# Side-chain substitutions in a nanobody directed at a DUF4363 family protein

A phenylalanine on one of the helices marked the binding site on the target, a DUF4363 family protein from an Acidimicrobiia bacterium. Beside it lay a largely helical surface bearing arginines and acidic residues. The binder was a 119-residue nanobody (VHH). All structures and binding outcomes described here were predicted computationally, and none was measured.

Target sequence: MSATRLRGLVASTLVVLVLSSCSAARPSWEVWDLTWATAQSAVPSASALVASGESGLCDSGLAQLRSIRSDLVPTPEPLLDETMNDWIETAEAALFACPPINDESYEAAFAELDQLEAAIESLIAGR

Starting nanobody: QVQLQESGGGLVQAGGSLRLSCAASGSISSLDYMGWYRQAPGKLRELVAAIISDGRIRYADSVKGRFTISRDNAKNTVYLQMNSLKAEDTAVYYCNASEKISGYTYDYWGQGTQVTVSS

Predicted structure:
């Protein structure tokens, strides 16, 4: 607590609380890139889901994303956090609503994922 | 700041029933996603059932018709009624929940409860 006296009332009681309600320390790009690759591989393509006819790919992808979510956010770059959070939420929602994958709302979710991935990759490239 | 506590696991004979409960406590704003996952020895953690605050539900194919998920939002509690239990249902069952605060999603996991189905 003494390290946080610079924060006034926060230093008196809540340094641990402030730290616990804030994001964890940010991962390195090297570590995070591996986690991001794992997350992308957890989401099967819409064509793979249609071709397989199997909801098991969606279930395993959802379980994988839920298991690694805390490793994806916070990201190494604060400007990326919101877009990454949106990607995760969109991906989980798509996998949750998976089979039957034959309506326009499912295709719209995958189009949104493509847009979010492009934005993420643009931010990564500018590092 | 949210703690999840599972209860209701145990040993049961095949064909029997168990009801799992998962109560959320602590500084809770609003839980959106609540669900049950399970992990058997030597296997990956897998979805069992999940329920979203808007009422949408997802079941794994292996449990459809046998398991029912429900939630009590006033108690911040999710339930899993497990009927017609099979040996293949033997696993540690984990409660999972998320809440959205200021546009960010925070995940929580329980410590797990053992379910053992004997033949």
């Amino acid at each position: 607590m003494s390290a946080t006296r610079l924060r006034g009332l926060v230093a008196s009681t809540l340094v641990v609380l402030v730290l616990s309600s804030c994001s964890a320390a940010r991962p390195s790009w090297e570590v995070w890139d591996l986690t991001w690759a794992t997350a992308q591989s957890a989401v099967p393509s819409a064509s793979a889901l249609v071709a397989s006819g199997e909801s098991g790919l969606c279930d395993s992808g959802l379980a994988q994303l839920r298991s690694i979510r805390s490793d994806l956010v916070p990201t190494p770059e604060p400007l990326l956090d919101e877009t990454m959070n949106d990607w995760i939420e969109t991906a989980e929602a798509a996998l949750f609503a998976c089979p039957p994958i034959n309506d326009e709302s499912y295709e719209a979710a995958f189009a949104e994922l493509d847009q979010l991935e492009a934005a993420i990759e643009s931010l990564i490239a500018g590092r | 700041q949210v703690q999840l506590q599972e209860s209701g696991g145990g040993l049961v004979q095949a064909g029997g029933s168990l009801r799992l409960s998962c109560a959320a406590s602590g500084s809770i704003s609003s839980l959106d996603y609540m669900g049950w996952y399970r992990q058997a020895p030597g296997k990956l953690r897998e979805l069992v059932a999940a329920i979203i605050s808007d009422g949408r539900i997802r079941y794994a194919d292996s449990v459809k018709g046998r398991f029912t998920i429900s939630r009590d939002n006033a108690k911040n509690t999710v339930y899993l009624q497990m009927n017609s239990l099979k040996a293949e249902d033997t696993a540690v069952y984990y409660c999972n929940a998320s809440e959205k605060i200021s546009g960010y999603t925070y995940d929580y996991w329980g410590q797990g409860t053992q379910v053992t189905v004997s033949s």

Numbering runs sequentially along each chain and follows no antibody scheme. In the starting model, the binder's CDR2 surrounded target Phe96, and its Arg58 formed a salt bridge with target Asp59. Framework residues covered target Ala63 and Arg66, while CDR3 reached target Arg69, Asp81, Asn85 and Glu89. Each mutant was built from and compared with the working design, the best sequence at that point.

## A50P and Y104L

The A50P/Y104L mutant was predicted to bind more tightly than the starting nanobody. In CDR2, Pro50 kept the contact that alanine had made with target Phe96. In CDR3, Tyr104 had rested against target Asp81, whereas leucine also reached Glu82 and Asn85. Binder Leu47 gained a contact with target Leu62. A closer nonpolar fit may explain the gain, although neither substitution was tested alone. This mutant became the working design.

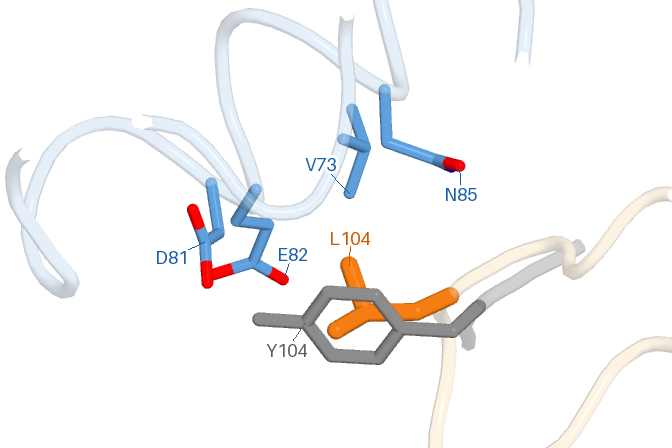
Y104L beside target Asp81, Glu82 and Asn85, with the old side chain in gray, the new one in orange and target residues in blue. Throughout, dashed lines are the polar contacts of just the one model drawn; the discussion ignores those that don't recur across predictions.

## Y33F and T105I

Given Y33F and T105I, the binder was expected to bind far worse. Each substitution removed a hydroxyl group. In CDR1, Phe33 lost the contact that tyrosine had made with target Arg66, although binder Met34 now met that arginine. In CDR3, Thr105 had touched target Arg69 and hydrogen-bonded to Glu89 and, through its backbone, Asn85. Isoleucine met only target Ile88. The lost polar contacts plausibly contributed, and the pair was discarded.

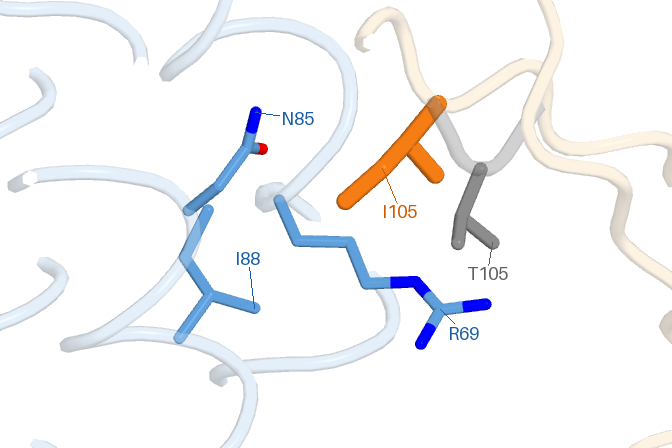
T105I with target Arg69, Asn85 and Ile88, the old binder laid onto the new pose.

## S98G and I101R

As a result of S98G and I101R, both in CDR3, predicted affinity rose. Ser98 had only grazed target Arg66, and neither Gly98 nor either residue at 101 made a lasting target contact. Around Arg66, binder Tyr37 exchanged packing for a hydrogen bond, Asn96 lost a hydrogen bond and Asp107 lost a salt bridge. Binder Asp32 also came near the like-charged target Glu89. These contacts did not explain the gain. Both substitutions were carried into the working design.

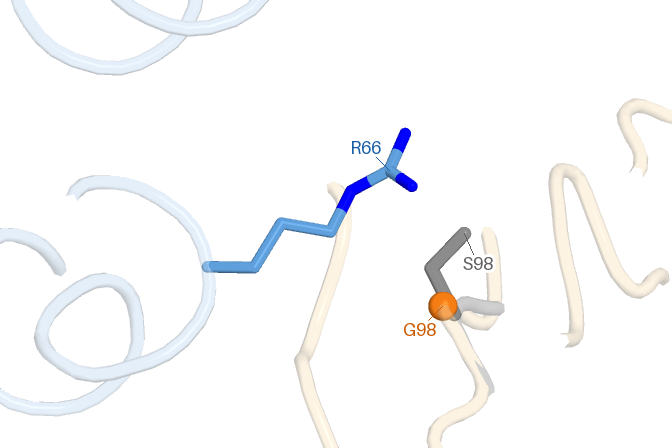
S98G shown with target Arg66.

## P50M and I57F

The affinity computed for P50M with I57F trailed that of the working design by a wide margin. In CDR2, Pro50 had lain against target Phe96, which Ile57 only brushed. The mutant could not be placed reliably, so its contacts were unknown. Larger side chains may have crowded the phenylalanine. Neither was retained.

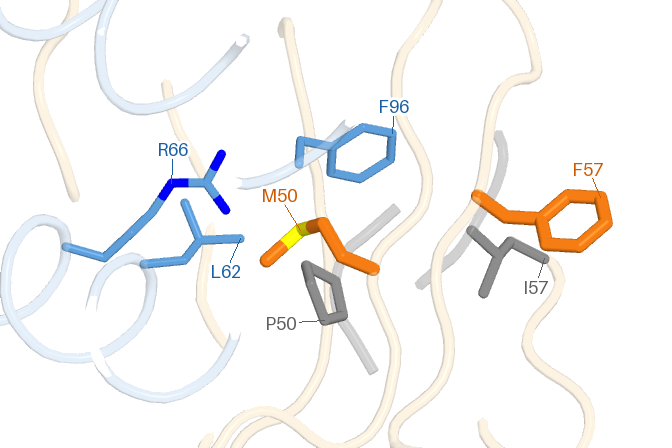
P50M and I57F with target Leu62, Arg66 and Phe96.

## I52F and R58K

After I52F and R58K, the modelled binder held the target far more loosely, and no dependable complex emerged. Both original CDR2 residues had contacted target Phe96. Arg58 had also paired with target Asp59 and hydrogen-bonded to the backbone of Phe96 and Cys98. Lysine keeps the charge but lacks the flat guanidinium group that can bridge several acceptors. That difference, or the bulk of Phe52, could account for the loss, and the pair was dropped.

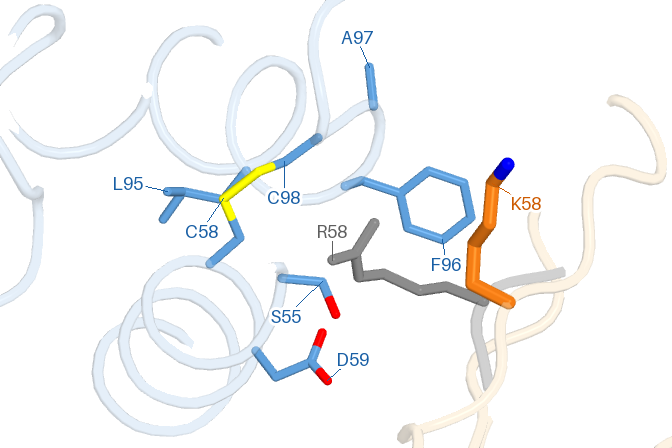
R58K laid onto the earlier pose, near target Asp59, Phe96 and Cys98.

## Y33W and P50N

The Y33W/P50N mutant was predicted to bind far less tightly than the working design. Trp33 kept the tyrosine's contact with target Arg66 and added Arg69. Asn50 still met target Phe96, as proline had, and gained a hydrogen bond to Arg66. Binder Leu47, however, lost target Leu62. The added contacts did not account for the decline, though burying an amide beside Phe96 may have been costly. The working design was unchanged.

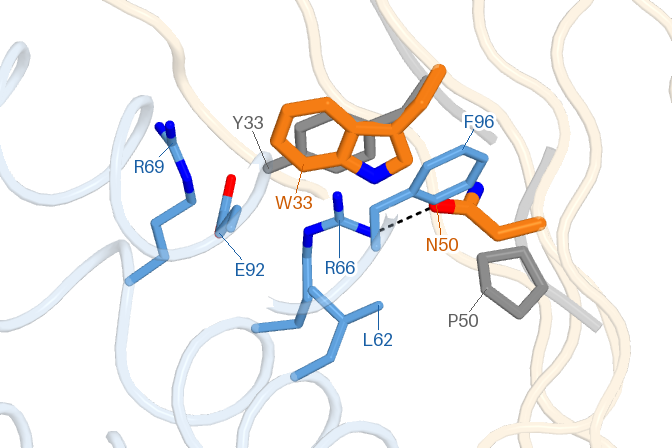
Y33W and P50N with target Leu62, Arg66, Arg69 and Phe96.

## P50R and D107N

With P50R and D107N, the binder was expected to bind much worse, and its position on the target was uncertain. A long cationic side chain replaced the proline beside target Phe96, not far from target Arg66. In CDR3, Asp107 had lain against target Arg69, and asparagine removed its negative charge. Both substitutions may have suited this arginine-bearing surface poorly, and neither was kept.

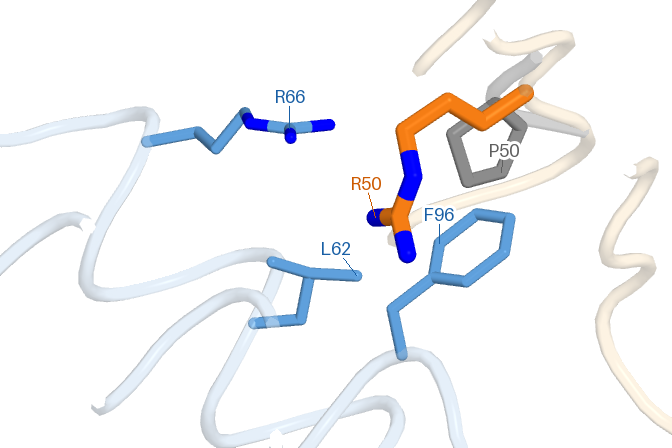
P50R laid onto the earlier pose, near target Leu62, Arg66 and Phe96.

## I52L and L104V

Predicted affinity fell sharply as a result of I52L and L104V. Ile52 had contacted target Phe96, and Leu104 had contacted target Asp81 and Asn85. Neither replacement kept a stable contact, the pose shifted, and binder Arg58 lost its hydrogen bond to the target Cys98 backbone. Both substitutions preserved hydrophobicity, suggesting that shape mattered at one or both positions. The mutant was set aside.

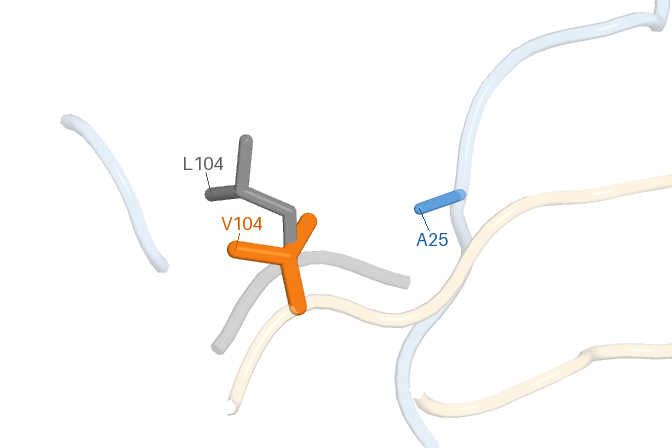
L104V with target Ala25, the old binder laid onto the new pose.

## R56M and D107W

The predicted affinity conferred by R56M and D107W fell far short of the working design's. Arg56 in CDR2 had flanked target Phe96, and Asp107 had adjoined target Arg69. The mutant gave no trustworthy arrangement to inspect. Losing the arginine beside the aromatic ring, or replacing a small acid with a bulky indole, might have been responsible. Both were rejected.

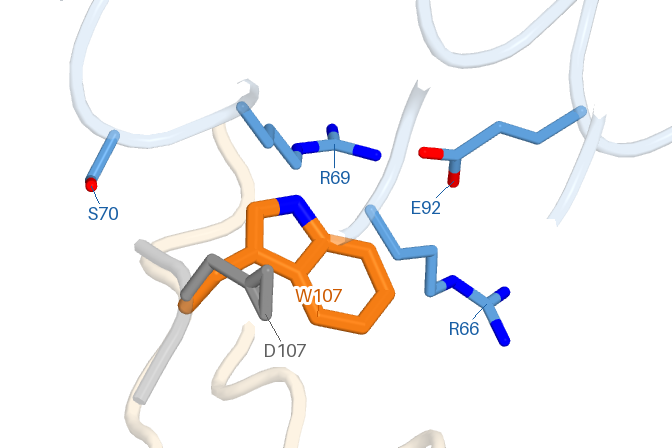
D107W laid onto the earlier pose, near target Arg66, Arg69 and Ser70.

## R58L and Y59R

After R58L and Y59R in CDR2, the computed hold on the target was much weaker, with no reliable placement. Binder Tyr59 had made no lasting target contact. Leucine at 58 could supply neither the salt bridge to target Asp59 nor the side-chain hydrogen bonds to the target backbone, making it the likelier cause. The pair was not adopted.

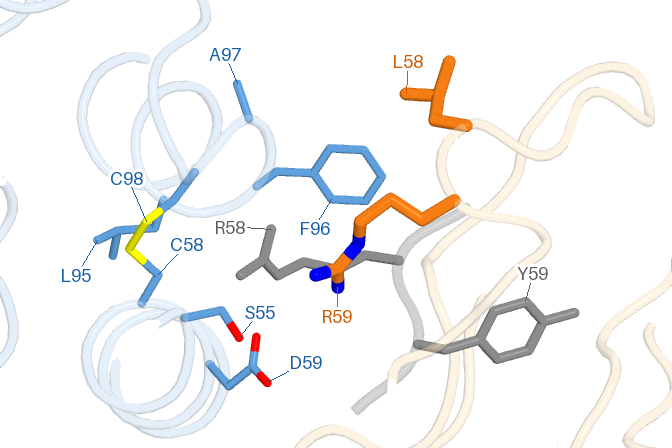
R58L and Y59R laid onto the earlier pose, near target Asp59, Phe96 and Cys98.

## T105G and D107N

The T105G/D107N mutant was predicted to bind far more weakly than the working design, and its complex was poorly defined. Both original residues had contacted target Arg69. Glycine removed the hydroxyl that had bonded to target Glu89 and may have loosened CDR3, while asparagine again neutralized position 107. Neither was carried forward.

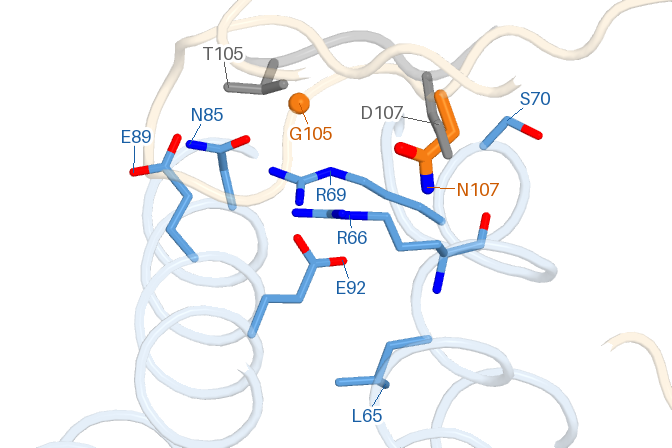
T105G and D107N laid onto the earlier pose, near target Arg69, Asn85 and Glu89.

## P50A and R58Y

Given P50A and R58Y, the binder was expected to bind far worse. It adopted a different pose, in which Ala50 had no stable contact and Tyr58 met target Val50 and Ile101, away from the arginine's former partners. Alanine at 50 had been compatible with the original pose in the starting nanobody, so suspicion fell mainly on the loss of Arg58. The working design stood.

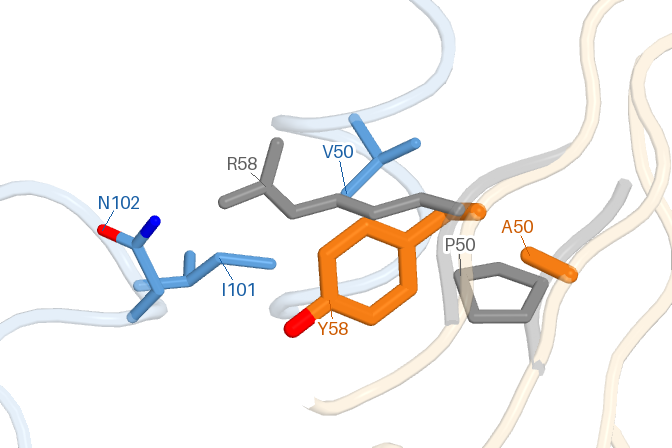
R58Y and P50A with target Val50, Ile101 and Asn102, the old binder laid onto the new pose.

## P50Y and R58Y

As a result of P50Y and R58Y, much of the predicted affinity was lost, and no credible complex was obtained. Tyrosines replaced two residues that had touched target Phe96. The ring at 50 may have been too large, and the one at 58 offered no positive charge to target Asp59. This pair was also discarded.

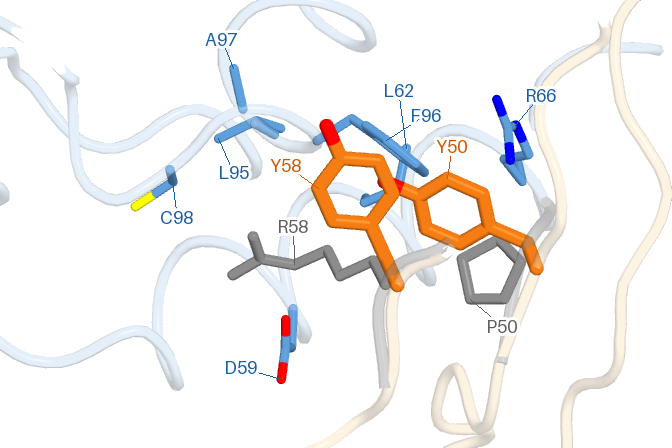
R58Y and P50Y laid onto the earlier pose, near target Asp59, Arg66 and Phe96.

## T105P and D107E

The affinity modelled for T105P with D107E lay far below that of the working design. Glu107 preserved the aspartate's charge and its contact with target Arg69. Pro105 touched target Asn85 but, lacking a backbone NH and a hydroxyl, kept none of the threonine's hydrogen bonds. Binder Tyr33 gained a hydrogen bond to target Arg69, while Arg58 lost its bond to target Cys98. Proline seemed the likelier cause, and neither substitution was kept.

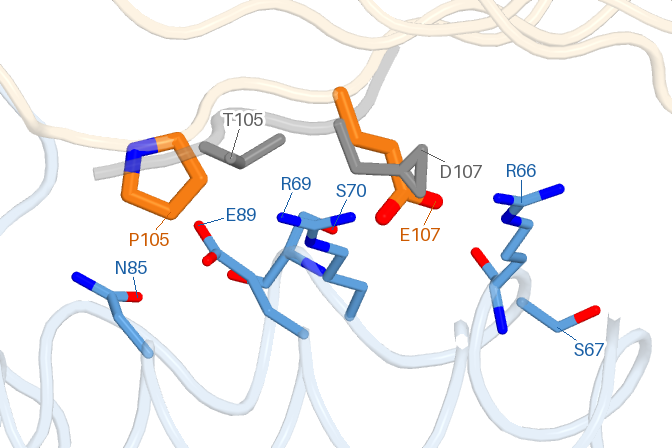
D107E and T105P with target Arg69, Asn85 and Glu89.

## I57Y and L104I

After I57Y and L104I, the binder was predicted to hold the target more loosely than the working design did. Tyr57, like isoleucine, only skimmed target Phe96, and Ile104 retained the leucine's contacts with target Asp81 and Asn85. Binder Thr105 gained a backbone hydrogen bond to target Arg69. The contacts offered no clear reason for the decline, and the mutant was not retained.

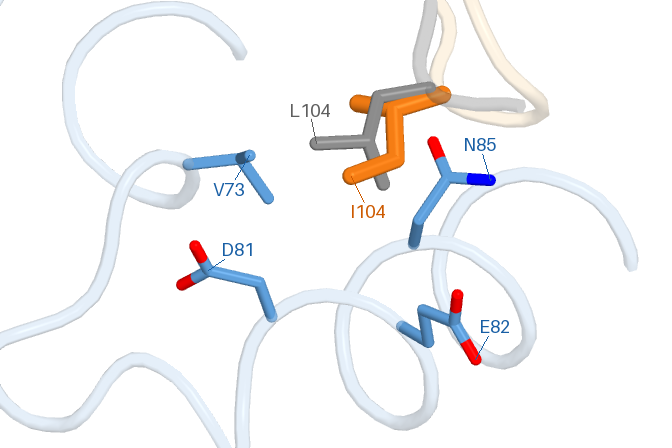
L104I with target Val73, Asp81, Glu82 and Asn85.

## Final design and site preferences

The best design carried A50P, S98G, I101R and Y104L. It was predicted to bind far better than the starting nanobody, with a confidently modelled interface.

Final nanobody: QVQLQESGGGLVQAGGSLRLSCAASGSISSLDYMGWYRQAPGKLRELVAPIISDGRIRYADSVKGRFTISRDNAKNTVYLQMNSLKAEDTAVYYCNAGEKRSGLTYDYWGQGTQVTVSS

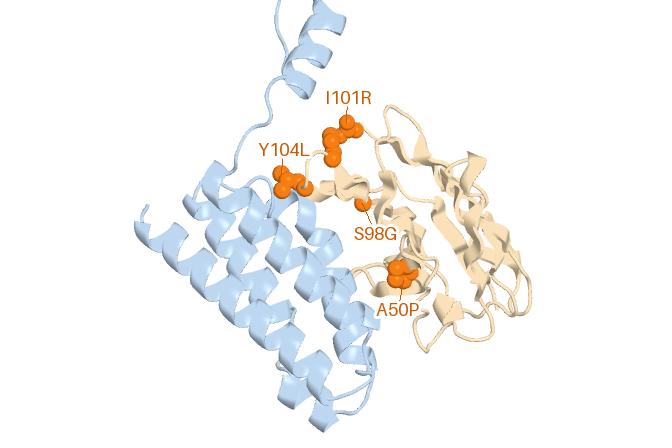
The final complex, with the target in pale blue, the binder in pale orange and side chains differing from the start as orange spheres.

Because substitutions came in pairs, preferences at single positions remain inferences. Around target Phe96, the predictions favored compact Pro50 together with Ile52 and Arg56. They also favored Arg58, which linked target Asp59 to the backbone of Phe96 and Cys98. Binder Tyr33, Tyr37 and Trp109 engaged target Arg66, while Leu47 covered target Asp59 and Leu62.

In CDR3, the predictions favored leucine at 104 against target Asp81 and Asn85, hydrogen-bonding threonine at 105, and aspartate at 107 beside target Arg69. Lys100, never varied, supplied a salt bridge to target Glu89. Gly98 and Arg101 were favored as a pair despite making no lasting contact.

The predictions argued against large or polar residues at binder position 50 and against replacing Arg58, Thr105 or Asp107. Even pairs containing conservative substitutions, such as arginine to lysine or isoleucine to leucine, were predicted to weaken binding.